Q: The target is a DUF493 domain-containing protein from Flavobacteriaceae, possibly just one domain of it: MKTEQELQEFYERLKNELLETTVFPTKYLYKFIIPNEDSKLVQLEEVFKGTDAKITIKDSSKAKYKGVSVEITLQNPDEVIAYYKAAGKVEGILSL

The starting nanobody, numbered sequentially along its chain, is: QVQLVESGGGSVQAGGSLRLSCAASGTTLSKHDLGWFRQAPGKEREGVAALYTPTGYTYYADSVKGRFTVSLDNAKNTVYLQMNSLKPEDTALYYCAAIDIDSGIILFFDDIDYWGQGTQVTVSA

Predicted starting complex, target first:
């Protein structure tokens, strides 16, 4: 999900699925993979600063990556997409 | 209890195709992250493909990108691995695997909740 077009297609597909399947407000679970670098983790945590987010961090089995799970209560599909966009600014991030 | 049962393995000539199936009982696969793994004789087991919930994001090992496709049929509670342009180096025992979405991240962590027993794929030159 690195090109602008691929990202836009992802956001539109996800928004449509959320509109069809999910009642808001809802608890939403983000799962991210980042390089195992503290600066990347700090950047990602900053995206959720000031929210009710609950963040869980795990190292991969070979310690090459950090897995970052973020549980947060969101009010609508546009908020879901907004956090994907903000997190996407972290270099090397993968949104699962 | 949860069971995963693979099928669709077999022997095929290089360049051919196979479709592996993994049918689940005791759980609903759409509530899991799903993966396919393989192990060739004398080698470590490796992750091949994954399908993540809820984004529907798919991941493929570099060695199979463009040739393999993972998909889920919710109605049949079955995950598939479509394998095209097969090569002799694809010969392996193939396993499906599942993990609860809040237990970890499949292919990136070793915390697998459920494994199938495997189905053999043999690709001859």
């Amino acid at each position: 999900m690195k090109t602008e077009q691929e990202l836009q297609e992802f956001y539109e597909r996800l928004k449509n699925e959320l509109l069809e399947t999910t009642v808001f407000p809802t608890k939403y679970l983000y799962k991210f993979i980042i390089p195992n670098e503290d600066s990347k983790l700090v950047q990602l945590e900053e995206v959720f600063k000031g929210t009710d987010a609950k963040i869980t961090i795990k190292d991969s089995s070979k310690a090459k990556y950090k897995g970052v799970s973020v549980e947060i209560t969101l009010q609508n599909p546009d908020e879901v997409i907004a956090y994907y966009k903000a997190a996407g600014k972290v270099e090397g991030i993968l949104s699962l | 209890q949860v069971q995963l049962v693979e099928s669709g393995g077999g022997s095929v000539q290089a360049g051919g195709s196979l479709r592996l199936s993994c049918a689940a009982s005791g759980t609903t696969l759409s509530k899991h992250d799903l993966g396919w793994f393989r192990q060739a004789p004398g080698k470590e087991r490796e992750g091949v493909a994954a399908l993540y919930t809820p984004t529907g994001y798919t991941y493929y090992a570099d060695s199979v990108k463009g040739r393999f496709t993972v998909s889920l049929d919710n109605a049949k509670n079955t995950v598939y691995l479509q394998m095209n342009s097969l090569k002799p180096e694809d010969t392996a025992l193939y396993y499906c695997a599942a993990i609860d979405i809040d237990s970890g991240i499949i292919l990136f962590f070793d915390d697998i909740d459920y494994w199938g027993q495997g189905t053999q794929v043999t690709v001859s030159a």

A: All structures and binding effects here are predicted by computation, and none is an experimental measurement.

Q: What does K31R/I101R/G104A do to the starting nanobody?

A: This variant is computed to be favorable and becomes the working design. In CDR3, Ile101 offered only a backbone hydrogen bond to target Lys31. Arg101 packs against that lysine, despite their like charges, and hydrogen-bonds to the backbone of the target's C-terminal Leu96. Gly104 hardly met the target, whereas the Ala104 backbone bonds to target Lys58 and Ser69. Binder position 31, in CDR1, has no lasting contact either way.

The pose shifts, costing binder Asp111 its salt bridge to target Lys58 but bringing the backbones of binder Ser103 and Ile105 to target Lys31. No single replacement can take the credit.

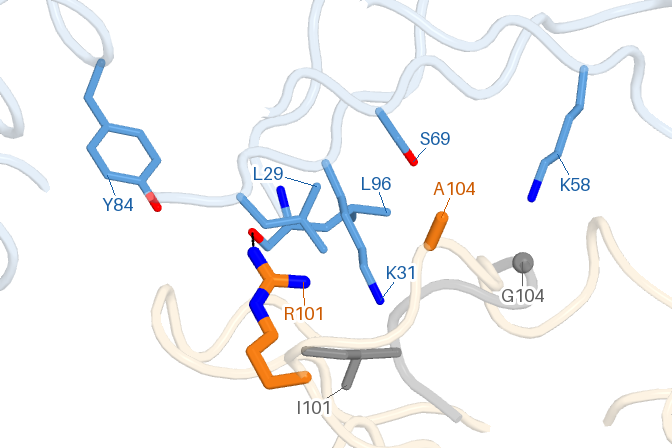
I101R and G104A near target Lys31, Lys58, Ser69 and Leu96, with old side chains gray, new ones orange and target residues blue. In every panel, a dashed line is a polar contact in that particular model; only those that persist from model to model count as bonds in the text.

Q: How does Y52L/T55I/F109S compare with that working design?

A: It is predicted to be strongly deleterious. No reliable pose emerges, so only the old contacts can be described. In CDR2, Tyr52 rests on target Leu96, while Thr55 packs against target Phe10, Ser95 and Leu96 and hydrogen-bonds to the Ser95 backbone. In CDR3, Phe109 covers target Ile33, Asp59, Ser60 and Tyr65 through Gly67. Removing two rings and the threonine hydroxyl may undermine both patches at once.

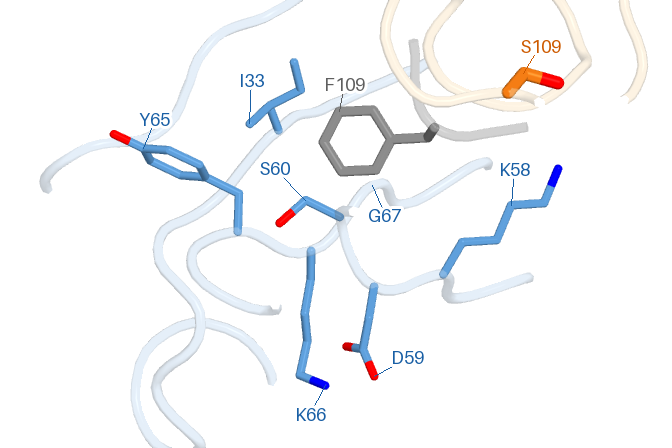
F109S, with the variant laid onto the earlier pose, near target Ile33, Ser60, Tyr65 and Gly67.

Q: And Y52F/T55Q?

A: The pair is computed to be unfavorable. Phe52 still lies against target Leu96, as tyrosine did. Gln55 keeps the contact with target Phe10 and a backbone bond to target Lys2, but lets go of Ser95 and Leu96. The longer side chain may fit poorly beside the target's C-terminus, though the missing tyrosine hydroxyl could also matter.

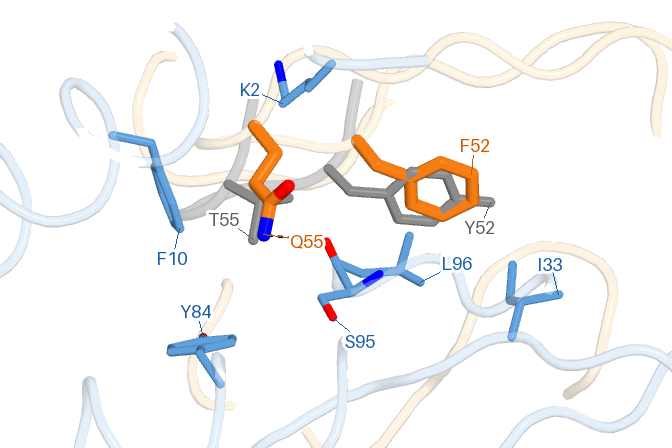
T55Q and Y52F near target Lys2, Phe10, Ser95 and Leu96.

Q: What happens with R101Y alone?

A: The replacement is predicted to be deleterious. Tyr101 packs against target Leu29, giving up arginine's contact with target Lys31 and its bond to the Leu96 backbone. Binder Phe108 also takes over target Ile33 and Ser60 from Phe109. A rigid ring apparently cannot substitute for a long, flexible hydrogen-bond donor, even though it removes a like-charge pairing.

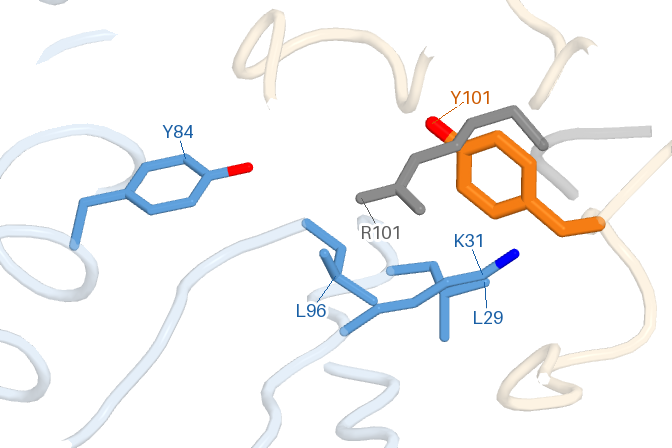
R101Y near target Leu29, Lys31 and Leu96.

Q: What about R101P?

A: Proline is computed to be strongly unfavorable. It only grazes target Leu29 and Lys31, and the pose shifts. Binder Ser103, Ile105 and Ile106 all lose their contacts with target Lys31, although binder Asp111 regains its salt bridge. Besides lacking arginine's reach, proline restricts the backbone, which probably disturbs the loop around that lysine.

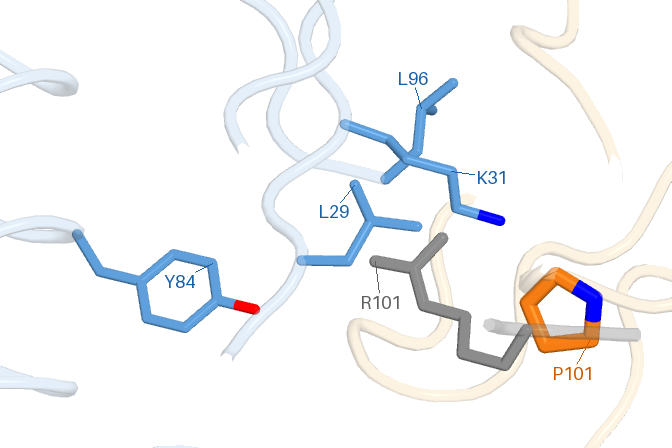
R101P near target Leu29, Lys31 and Leu96.

Q: How does A104S/I106L fare, further along CDR3?

A: These replacements are predicted to be deleterious. Ser104 loses the backbone bonds that alanine made to target Lys58 and Ser69. Ile106 sat against target Lys31, Gly67 and Val68, but Leu106 finds no stable contact in the shifted pose. Isoleucine branches closer to the backbone than leucine and may suit this strand surface better, but either replacement could be responsible.

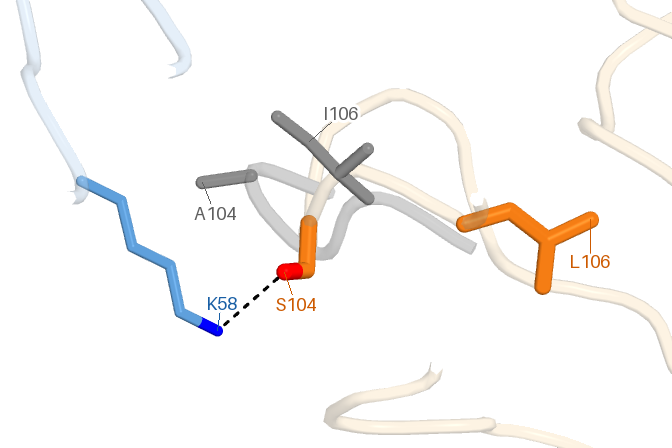
I106L and A104S near target Lys58, with the old binder laid onto the new pose.

Q: What is the result of T55E/I106V?

A: The variant is computed to be highly unfavorable, and its placement on the target is too uncertain to read new contacts. Glutamate brings length and charge to where Thr55 met target Phe10 and the C-terminus. Valine shortens the side chain that covered target Lys31, Gly67 and Val68. Either could plausibly loosen the fit.

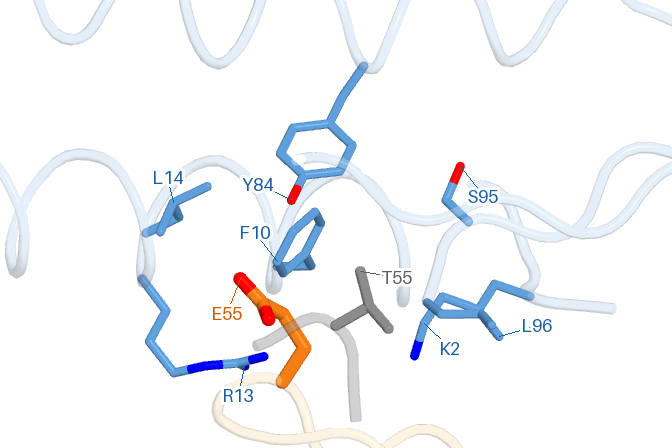
T55E, with the variant laid onto the earlier pose, near target Phe10, Ser95 and Leu96.

Q: And the same glutamate in T55E/S103D/I105T?

A: This combination is predicted to be deleterious. Of threonine's partners, Glu55 retains only target Phe10. Asp103 and Thr105 still bond to target Lys31 through their backbones, which needs no particular side chain. The pose shifts, and binder Phe109 leaves target Asp59, Ser60 and Lys66. Binder Asp100 and Arg101 add backbone bonds to target Lys31, seemingly without making up for those losses.

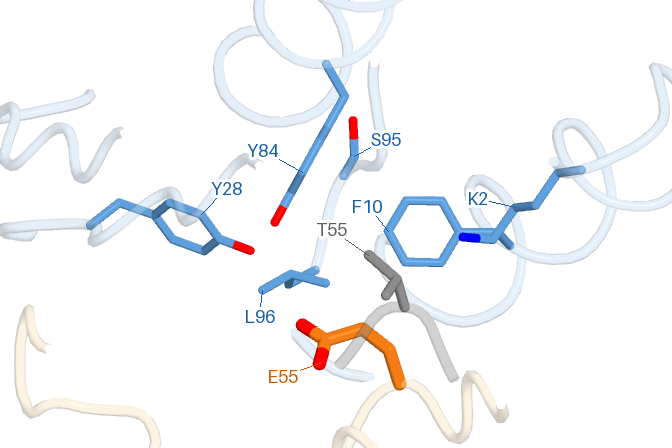
T55E near target Lys2, Phe10, Ser95 and Leu96.

Q: What does R101F/I105D/D110Y do?

A: It is computed to be unfavorable. Phe101 merely brushes target Leu29 and loses arginine's contacts, while Asp105 preserves the backbone bond to target Lys31. Binder Asp110, also in CDR3, formed a salt bridge with target Lys58, which the uncharged Tyr110 scarcely reaches. Two polar anchors disappear together, so their separate costs are unknown.

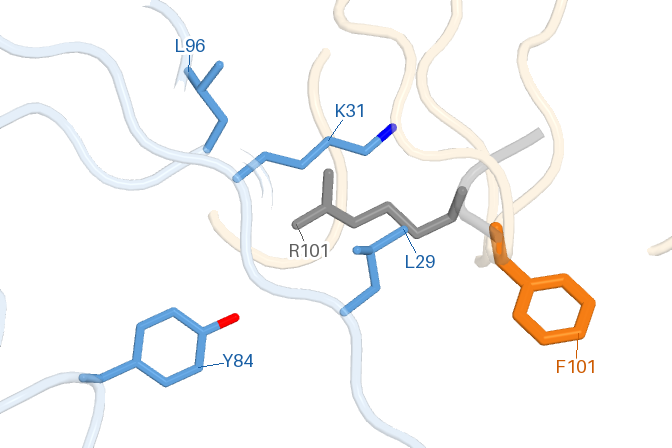
R101F near target Leu29, Lys31 and Leu96.

Q: How about Y52K/S103A/F109M?

A: That set is predicted to be severely deleterious, and yields no trustworthy pose. Lysine puts a charge where Tyr52 lay on the hydrophobic target Leu96, and flexible methionine replaces the broad ring of Phe109. Ser103 bound target Lys31 through its backbone, which alanine could in principle still do. The two lost rings are therefore the likelier cause, though neither is isolated.

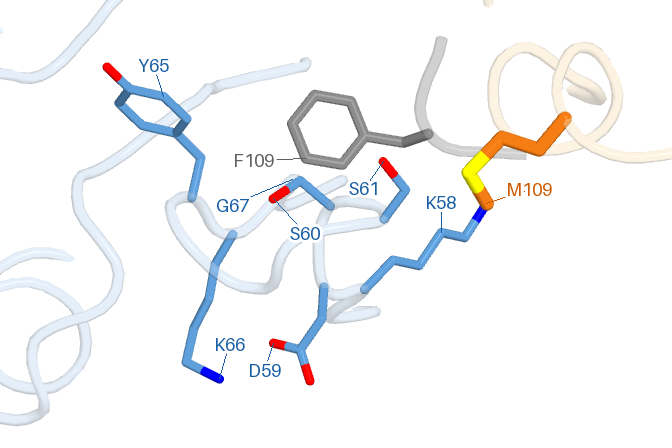
F109M, with the variant laid onto the earlier pose, near target Lys58, Ser60, Tyr65 and Gly67.

Q: What follows from R101L?

A: Leucine is computed to be unfavorable. Its backbone bonds to target Lys31, but its side chain cannot reproduce arginine's hydrogen bond to the Leu96 backbone. As the pose shifts, binder Thr55 trades its bonds to target Lys2 and Ser95 for one to Leu96. Together with tyrosine and proline, this suggests that position 101 benefits from a long polar side chain.

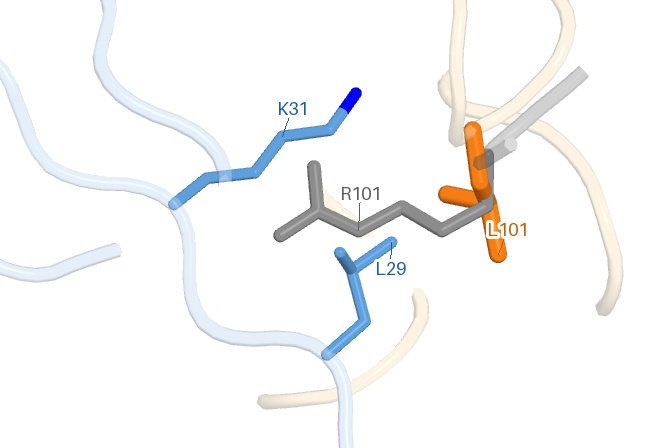
R101L near target Leu29 and Lys31, with the old binder laid onto the new pose.

Q: What is the effect of I105W?

A: The replacement is predicted to be deleterious. Ile105 contributed a backbone bond to target Lys31, whereas Trp105 spreads over target Lys31, Phe32, Ile33, Gly67, Val68 and Leu96. The pose moves, binder Ile106 loses its packing on target Lys31, and binder Thr55 loses its bond to target Lys2. The large ring seems to gain surface at its neighbors' expense.

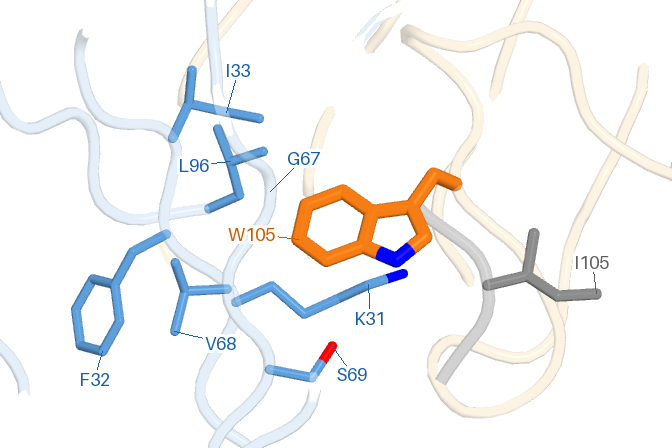
I105W near target Lys31, Phe32, Ile33, Gly67, Val68 and Leu96.

Q: What does P54L/T55S do in CDR2?

A: The pair is computed to be strongly favorable and joins the working design. Pro54 only skimmed target Phe10, Arg13 and Leu96, while Leu54 packs against Phe10 and Leu96, a natural match for a hydrophobic side chain. Ser55 gives up Phe10 and Ser95, keeps the bond to target Lys2, and bonds to the Leu96 backbone through both its own backbone and its hydroxyl. Leucine may fill the nonpolar patch while the smaller serine settles against the chain end, but their contributions are not separated.

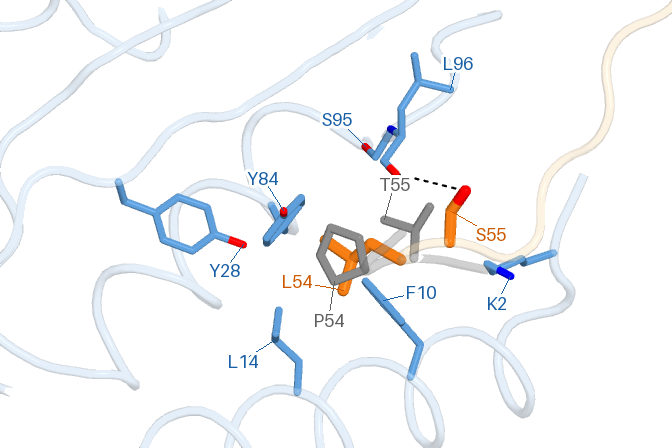
T55S and P54L near target Lys2, Phe10, Ser95 and Leu96.

Q: With those in place, what does D100S do?

A: It is predicted to be neutral and is not carried forward. Asp100, in CDR3, had only marginal contact with target Lys31. Ser100 gains a backbone bond to that lysine while binder Arg101 loses one, which looks like an even exchange.

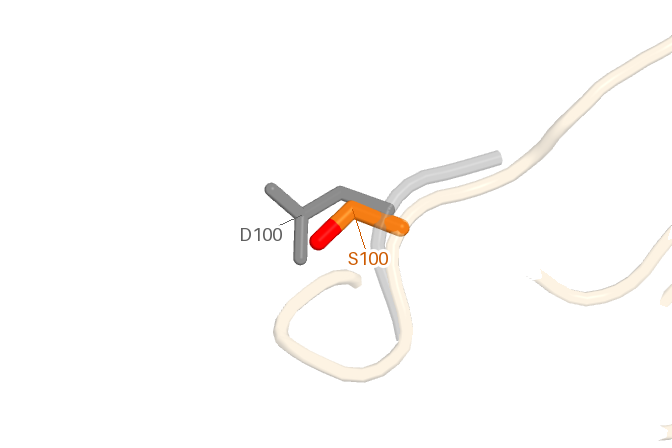
D100S, with no target residue close enough to be drawn.

Q: And D100N/I106Q/F109L?

A: This variant is computed to be very unfavorable. Asn100 stays as peripheral as aspartate, but Gln106 and Leu109 both lose steady contact with the target. Ile106 and Phe109 had together covered target Lys31, Ile33, Lys58 and Tyr65 through Val68. The pose shifts, and binder Asp33 loses its salt bridge to target Lys31. A polar amide and a smaller aliphatic group probably cover this strand surface poorly.

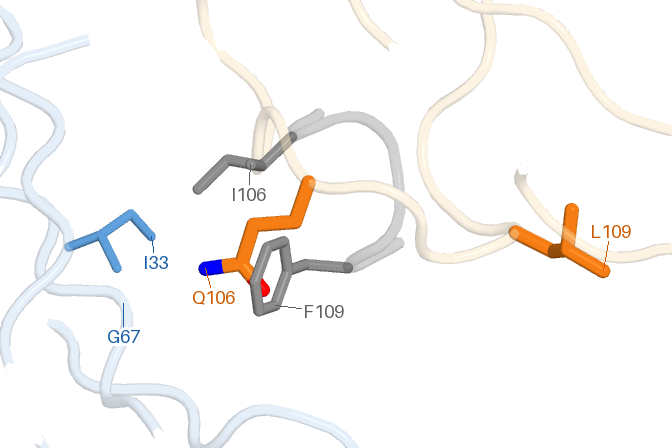
F109L and I106Q near target Ile33 and Gly67, with the old binder laid onto the new pose.

Q: How does A104W fare?

A: Tryptophan is predicted to be strongly deleterious. It packs against target Thr56, Lys58 and Gly67 through Ser69, and its backbone bonds to target Lys31 instead of Lys58. Meanwhile binder Ser103 and Ile105 lose their backbone bonds to target Lys31, and Ile106 no longer packs there. The bulk probably displaces a loop that alanine lets lie close.

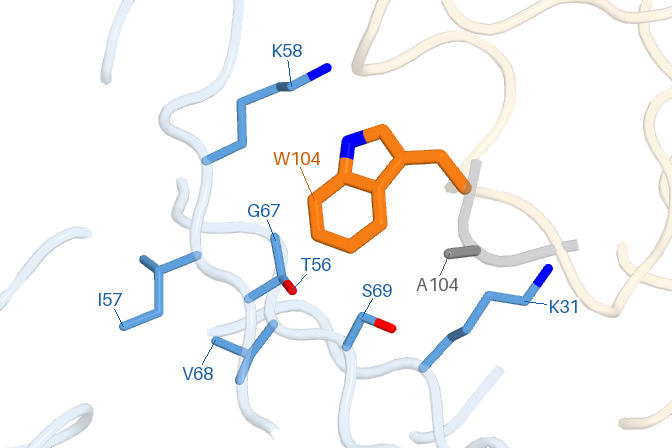
A104W near target Lys31, Thr56, Lys58, Gly67, Val68 and Ser69.

Q: What about I99E?

A: The change is predicted to be neutral, so the working design keeps Ile99. Neither side chain at this CDR3 position makes a lasting target contact. A salt bridge appears elsewhere, between binder Asp62 and target Lys64, without a clear benefit.

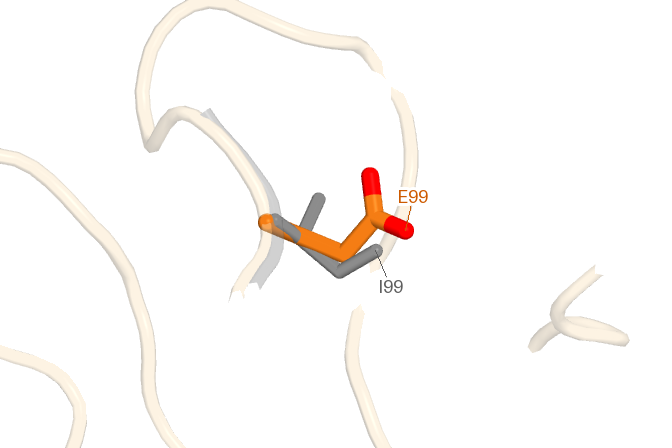
I99E, with no target residue close enough to be drawn.

Q: What does I105K do?

A: Lysine is predicted to be beneficial and is kept. Like isoleucine, it bonds to target Lys31 through its backbone, and the salt bridge from binder Asp33 to that target lysine is lost. The contacts do not explain the improvement.

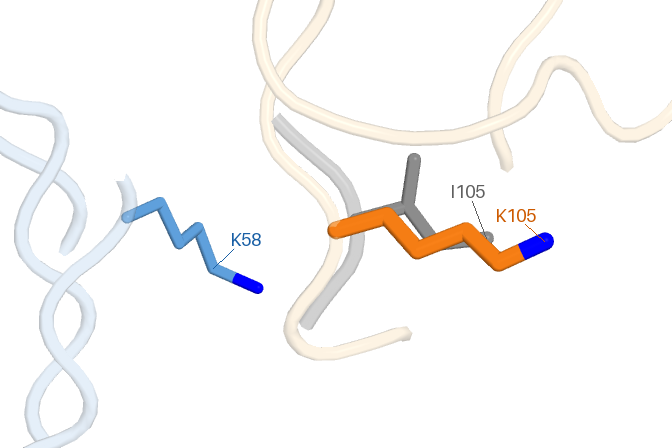
I105K near target Lys58.

Q: Which design comes out best overall?

A: The one carrying K31R/P54L/T55S/I101R/G104A/I105K. It has a confidently modelled interface and is predicted to bind far better than the start.

Its sequence is: QVQLVESGGGSVQAGGSLRLSCAASGTTLSRHDLGWFRQAPGKEREGVAALYTLSGYTYYADSVKGRFTVSLDNAKNTVYLQMNSLKPEDTALYYCAAIDRDSAKILFFDDIDYWGQGTQVTVSA

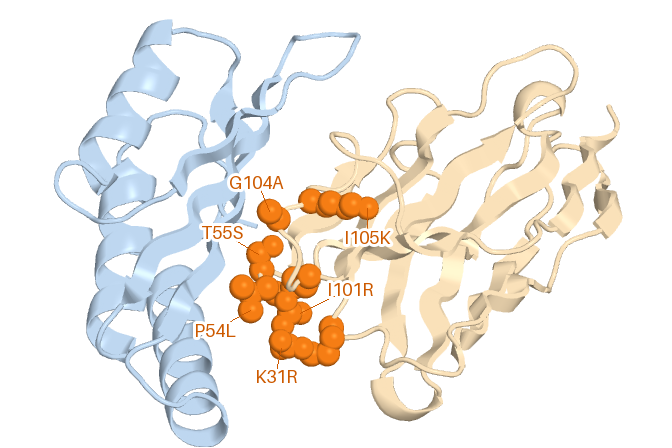
The whole final complex, with the target pale blue, the binder pale orange and side chains that differ from the start as orange spheres.

Q: What does this target want from a binder?

A: The predictions favor a hold on two patches. At the target's C-terminus, binder Tyr52 and Ser55 pack on Leu96, and Tyr57 on Leu94. Leucine at binder position 54 paired with a small hydroxyl side chain at 55 does best, while variants with glutamine, glutamate or isoleucine at 55 fare worse.

On the target's strands, the predictions favor a CDR3 whose backbone bonds to Lys31, Lys58 and Ser69. That goes with arginine at binder position 101, a small alanine at 104 and lysine at 105. Hydrophobic Ile106 and aromatic Phe109 cover the surface around target Gly67, and acidic Asp110 pairs with target Lys58, although the evidence for these three comes from combined replacements.

The predictions argue against rings, proline or leucine at binder position 101, and against losing the rings at 52 and 109 together. They also disfavor tryptophan at 104 or 105, where extra packing comes at the cost of the loop's existing contacts.